The target was human pleckstrin homology-like domain family B member 1 (PHLDB1), represented by this sequence: SKVCRGYLVKMGGKIKSWKKRWFVFDRLKRTLSYYVDKHETKLKGVIYFQAIEEVYYDHLRSAAKKRFFRFTMVTESPNPALTFCVKTHDRLYYMVAPSAEAMRIWMDVIVTGAE

The starting binder was a 127-residue nanobody: EVQLVESGGGLVQPGGSLRLSCAASGFTFDDYYMSWVRQAPGKGLEWIGRIYSGGSTSYNPSLKSLVTISRDNSKNTLYLQMNSLRAEDTATYYCARELVFKRTDSSGKTTYYMDVWGQGTTVTVSS

The predicted pose of the binder on its target:
Amino acid sequence: SKVCRGYLVKMGGKIKSWKKRWFVFDRLKRTLSYYVDKHETKLKGVIYFQAIEEVYYDHLRSAAKKRFFRFTMVTESPNPALTFCVKTHDRLYYMVAPSAEAMRIWMDVIVTGAE
Amino acid sequence: EVQLVESGGGLVQPGGSLRLSCAASGFTFDDYYMSWVRQAPGKGLEWIGRIYSGGSTSYNPSLKSLVTISRDNSKNTLYLQMNSLRAEDTATYYCARELVFKRTDSSGKTTYYMDVWGQGTTVTVSS
């Protein structure tokens, strides 16, 4: 699809807490933007497709590592099974989808956009 | 143990059709991208296509008119439908599990990492 919109919960950049953001994927603009809410009046950030280095399911990556030491106390996802990650060259984004189906749809659009 | 097992290969006449299956076990099939790859006798590996975890597909442009990749997540099964087969389609066909997107070269070209492969099923197209 050319555009995908919806709420995802993400870990904040400056203040490390889980925040609900309205995400807008735009294949033509080649951006993944996020706003305070669905009214799209206050932009909080932009992820350019060319900056994306990795996209993966958190539970698949975390199962292979000792994640207790890295994320259990500070960045632990409220729902690891519904969390996917987007890594850019300077930041790792953690995003929690409202369902497994939504998570897979978001992964598909982001990955095919970044290709 | 993580396993992929292909089936459905055999002898088929030119112009014929064949559907290959790949049974997956030992992992959460729904969360992985899956690919089909083939190797003709004496040749290198040729990527056929990929199906993403949400159901989108991407194909080798030279093969896209011949093939359709699908998955049935309730049965942990990947499929390759092949039509209008020719002698040059004679090959061993493999399914492979891919890790999700990773950009791995300096040109910005995307490469995927296939970490588990099946044993292959052989298709022979001959009159």

The site of interest on PHLDB1 combined a strand, E53 to Y57, with a helix running from about A100 to A114. It offered nonpolar side chains such as V55, M107 and V111 alongside charged ones such as E54, R104 and D108. Residues are numbered sequentially along each chain, without an antibody numbering scheme.

Every structure and binding outcome here was computed, and none was measured. Each trial added mutations to the parent, meaning the best design so far. The first parent was the starting nanobody, which could not be placed on the target with confidence.

Trial 1 set V100Y+R103K against the parent, and predicted binding was a tie. Both mutations lay in CDR3, the nanobody's third binding loop. One replaced a small branched side chain with an aromatic ring, and the other exchanged one positive residue for another. Neither design had a reliable pose, so there were no contacts to compare, and the parent stayed.

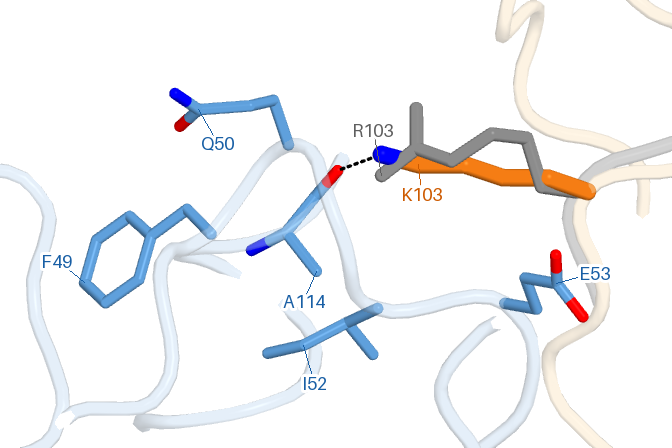
R103K is shown near target F49, Q50, I52, E53 and A114, with the old side chain gray, the new one orange and target residues blue. The close-ups each come from a single predicted structure, whose polar contacts are dashed; the description keeps to bonds found in a majority of the models.

In trial 2, the Y33W variant outperformed the parent in predicted binding. With this single CDR1 mutation, a defined pose appeared. The tryptophan lay against target V55 and Y57 on the strand and M107 and V111 on the helix. It also hydrogen-bonded to target D108, while its backbone bonded to Y57. The broad indole ring plausibly helped by spanning the nonpolar surface between strand and helix while offering its NH to an acid. Y33W was carried forward.

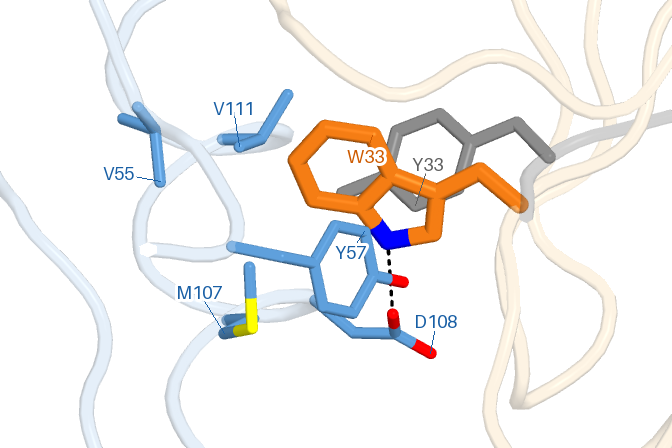
Y33W is shown among target V55, Y57, M107, D108 and V111.

With W33Y+V100Y+F101L in place for trial 3, modelled binding was weaker than the parent's, and the pose became uncertain again. In the parent, binder V100 had rested against target Y56 and R61. Binder F101 had contacted target E54, V55, V111, A114 and E115, and paired its backbone with that of V55. Shrinking both W33 and F101 may have removed too much nonpolar contact, though no single mutation could be blamed. The parent was retained.

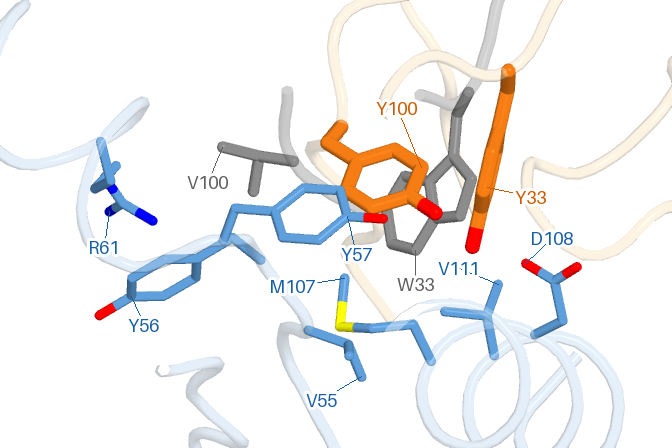
W33Y and V100Y are shown with target residues including V55, Y56, Y57, R61 and V111.

Trial 4 tried W33Y+S56Y+V100Y, and predicted affinity was essentially unchanged. Binder Y33 kept only target V111 from the tryptophan's partners, and Y100 merely grazed the target strand and R61. In CDR2, however, the new Y56 settled against target T112, which serine had only brushed. Nearby contacts shifted too, with binder D31 gaining a hydrogen bond to target H59 and binder S53 one to target Y57. Gains may have offset losses, and the tie left the parent in place.

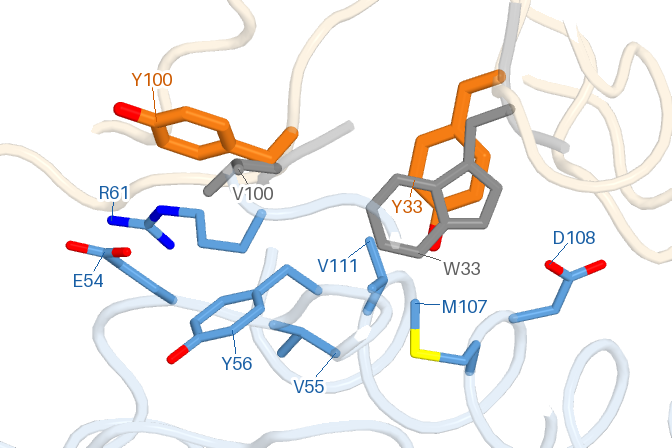
W33Y and V100Y are shown beside target E54, V55, Y56, R61, M107, D108 and V111.

In trial 5, W33F+V100Y left the nanobody a stronger predicted binder. F33 held on to target M107 and V111 but gave up the tryptophan's strand contacts and hydrogen bonds. Y100 lay against target Y56 and R61, as valine had. The bonds from binder D31 to target H59 and from binder S53 to target Y57 appeared again, while binder Y32 lost its contact with Y57. Phenylalanine may have suited the nonpolar helix face, and tyrosine may have covered its neighbours more fully, but the contacts did not clearly explain the gain. Both mutations entered the parent.

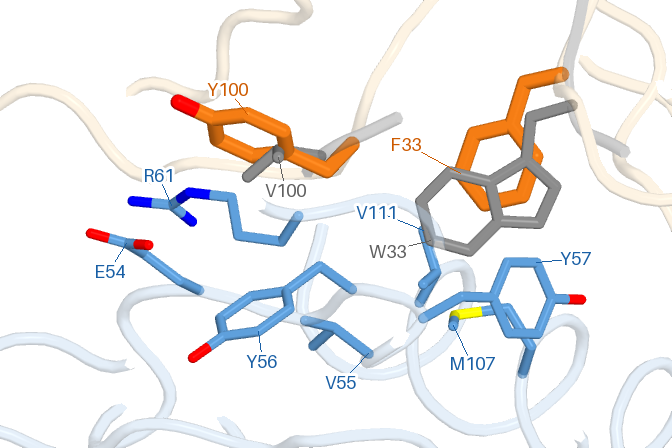
W33F and V100Y are shown with target residues including Y56, Y57, R61, M107 and V111.

Trial 6 compared F33W+Y100T with the parent, and the predicted advantage went to the parent. Tryptophan recovered its contacts with target V55, Y57 and D108, while T100 touched target Y56 and hydrogen-bonded to R61. Meanwhile, binder D31 lost its bond to target H59, and binder S53 let go of target Y57. Losing the ring at position 100 or rearranging those neighbours could have been the cost. More contacts at the mutated positions did not make a better design, and the pair was dropped.

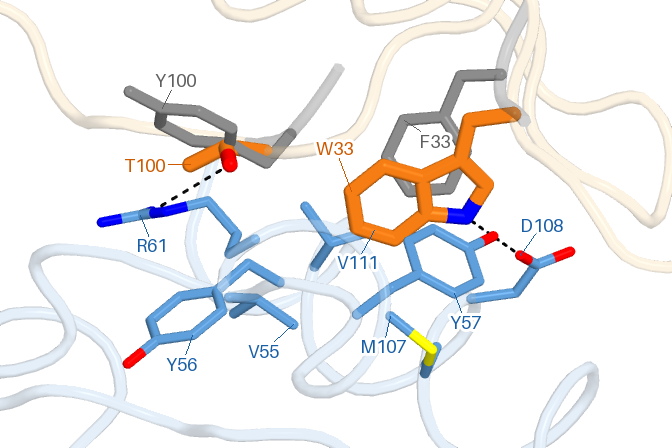
F33W and Y100T are shown near target V55, Y56, Y57, R61, M107, D108 and V111.

The F33Y+S58N variant of trial 7 fell far short of the parent in computed binding. Binder F33 had sat against target M107 and V111, whereas S58 in CDR2 had only skimmed target E115. The variant had no dependable pose and was discarded. Adding a hydroxyl beside a nonpolar patch could be costly, since a buried polar group needs a partner, but an effect of S58N could not be excluded.

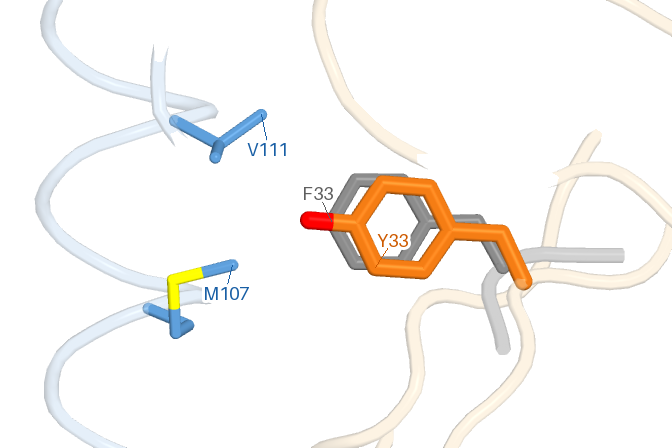
F33Y is shown next to target M107 and V111.

With F33Y+D105S+S106P in trial 8, binding was predicted to be much weaker than the parent's. Again the nanobody could not be placed reliably, and the parent stood. Binder D105 and S106 in CDR3 had made no consistent target contact, which cast suspicion on F33Y. Still, proline restricts the backbone and can reshape a loop without touching the target.

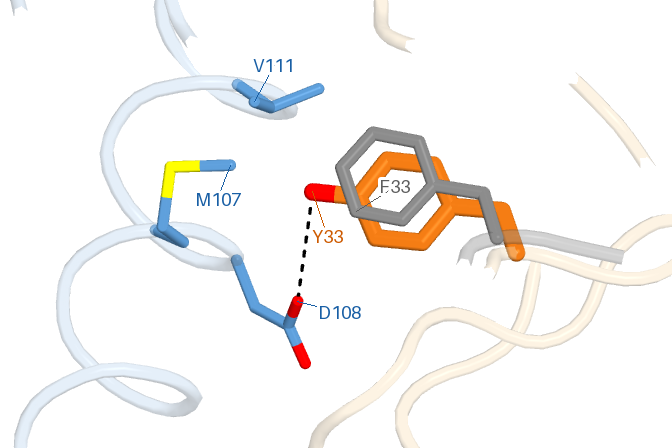
F33Y is shown with target M107, D108 and V111.

Expected affinity after F33Y+Y100T, in trial 9, was sharply reduced. The pair altered the binder's contacts with both target M107 and V111 and target Y56 and R61, and no convincing pose remained. Y100T had accompanied a smaller setback when paired with tryptophan in trial 6, suggesting that tyrosine was the poorer fit at position 33 in this setting. Neither mutation was kept.

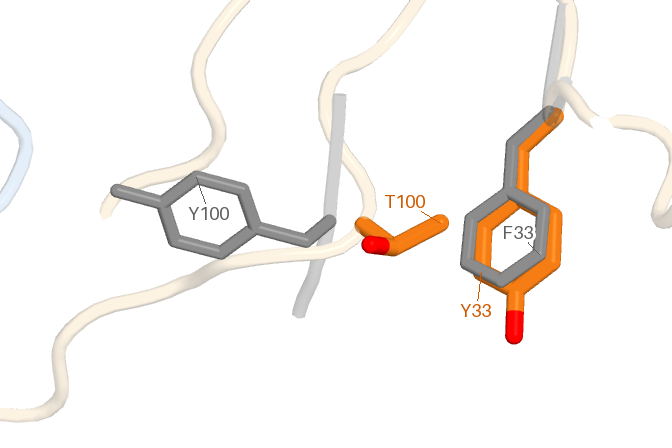
Y100T and F33Y are shown with the old binder laid onto the new pose and no target residue close enough to draw.

In trial 10, F33Y+L99Y made the nanobody a weaker predicted binder. This time a pose survived, in which Y33 touched target V111 but no longer M107. Binder L99 in CDR3 had lacked a steady partner, and its replacement only brushed target L60 and A63. Those glancing contacts apparently did not make up for thinner packing on the helix, so the parent remained.

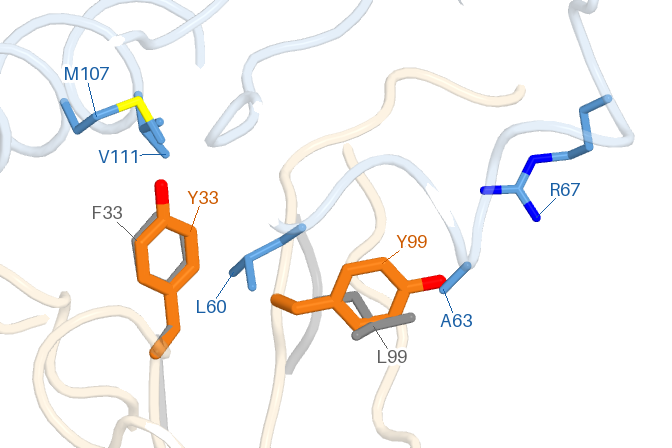
F33Y and L99Y are shown near target L60, A63, R67, M107 and V111.

Trial 11 put D31L+S53T+G54R+L99I against the parent, and the predicted advantage went to the variant. In CDR1, D31 had formed a salt bridge with target R104 and a hydrogen bond with H59. Leucine traded these for nonpolar contact with target A100 and M103, and its backbone bonded to Y57. In CDR2, T53 gave up serine's contacts with target Y57, stayed against R104, and gained hydrogen bonds to the R104 backbone and to D108.

Binder R54 preserved glycine's backbone bond to target D108 while adding a salt bridge to that acid and packing along target R104 and I105. In CDR3, I99 reached target L60 and paired its backbone with that of Y57, where leucine had made no lasting contact. Binder G55 and S56 lost their backbone bonds to target D108. Better matching of both nonpolar and charged surfaces probably outweighed the losses, although the credit belonged to the set. All four mutations were carried forward.

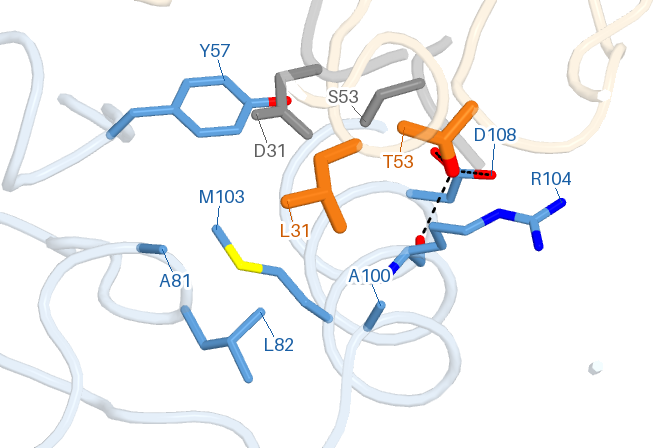
D31L and S53T are shown with target residues including Y57, A100, M103, R104 and D108.

The T53W+Y100M+F101Y variant in trial 12 greatly underperformed the parent in modelled binding and had no trustworthy pose. In the parent, T53 had bonded to the target helix, Y100 had touched target Y56 and hydrogen-bonded to E54, and F101 had bridged strand and helix. Tryptophan may have crowded the first position, methionine could not donate the hydrogen bond at the second, and a hydroxyl may have been unwelcome at the third. These effects could not be separated, and all three mutations were dropped.

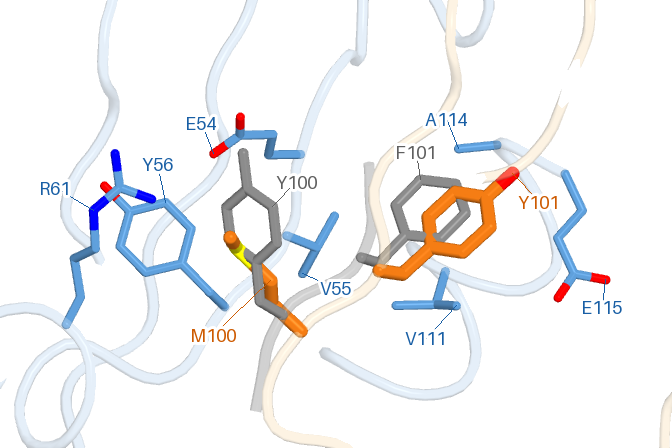
F101Y and Y100M are shown among target E54, V55, Y56, R61, V111, A114 and E115.

With R54Y alone in trial 13, predicted binding was far weaker than the parent's. Tyrosine kept the packing against target R104 and I105 and the backbone bond to D108, but could not form the salt bridge. Binder Y32 also lost a hydrogen bond to target H59, and extra packing by binder L31 and I99 did not compensate. With so much else preserved, arginine's positive charge was the likeliest missing ingredient. R54 stayed.

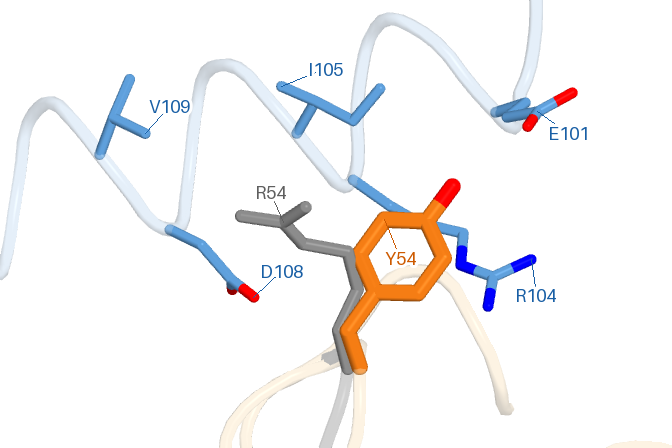
R54Y is shown beside target E101, R104, I105, D108 and V109.

Computed affinity after Y100K, in trial 14, dropped steeply. Tyrosine had lain against target E54 and Y56 and hydrogen-bonded to E54, whereas the lysine variant had no reliable pose. Although lysine could in principle pair with that glutamate, the result suggested that a flexible, charged chain was a poor substitute for the ring's flat surface. The mutation was rejected.

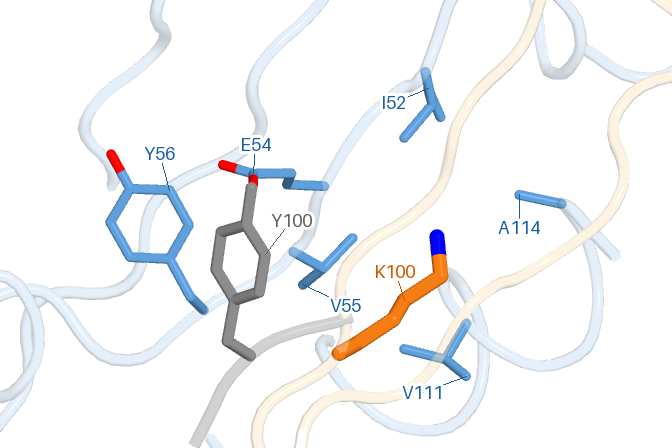
Y100K is shown near target I52, E54, V55, Y56, V111 and A114.

The best design overall came from trial 11 and carried D31L+Y33F+S53T+G54R+L99I+V100Y relative to the start. It was predicted to bind far better than the starting nanobody, with moderate confidence in the modelled interface.

Its sequence was: EVQLVESGGGLVQPGGSLRLSCAASGFTFDLYFMSWVRQAPGKGLEWIGRIYTRGSTSYNPSLKSLVTISRDNSKNTLYLQMNSLRAEDTATYYCAREIYFKRTDSSGKTTYYMDVWGQGTTVTVSS

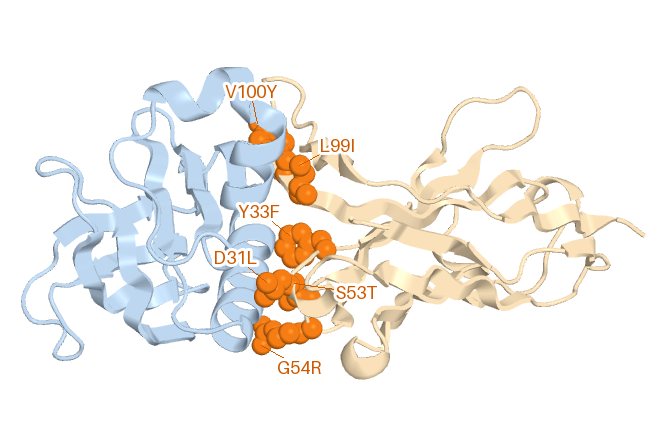
The final complex is shown with the target pale blue, the binder pale orange and the side chains that differ from the start as orange spheres.

Taken together, the predictions favored a binder that gripped both the strand and the helix of PHLDB1. On the strand, binder I99, F101 and R103 made backbone hydrogen bonds with target Y57, V55 and E53, respectively, while an aromatic Y100 covered target E54 and Y56. On the helix, the favored design placed nonpolar rings at binder positions 33 and 101 around target V111, and a positive arginine at 54 beside target D108. Leucine at 31 and a small hydrogen-bonding threonine at 53 completed that face, though they, like I99, were supported only as part of a group.

The clearest things to avoid were replacing binder R54 with an uncharged ring and replacing Y100 with lysine. Tyrosine at 33 generally fared poorly, apart from one tie alongside S56Y+V100Y. Combinations that altered F101, put tryptophan at 53, or put threonine or methionine at 100 also weakened predicted binding.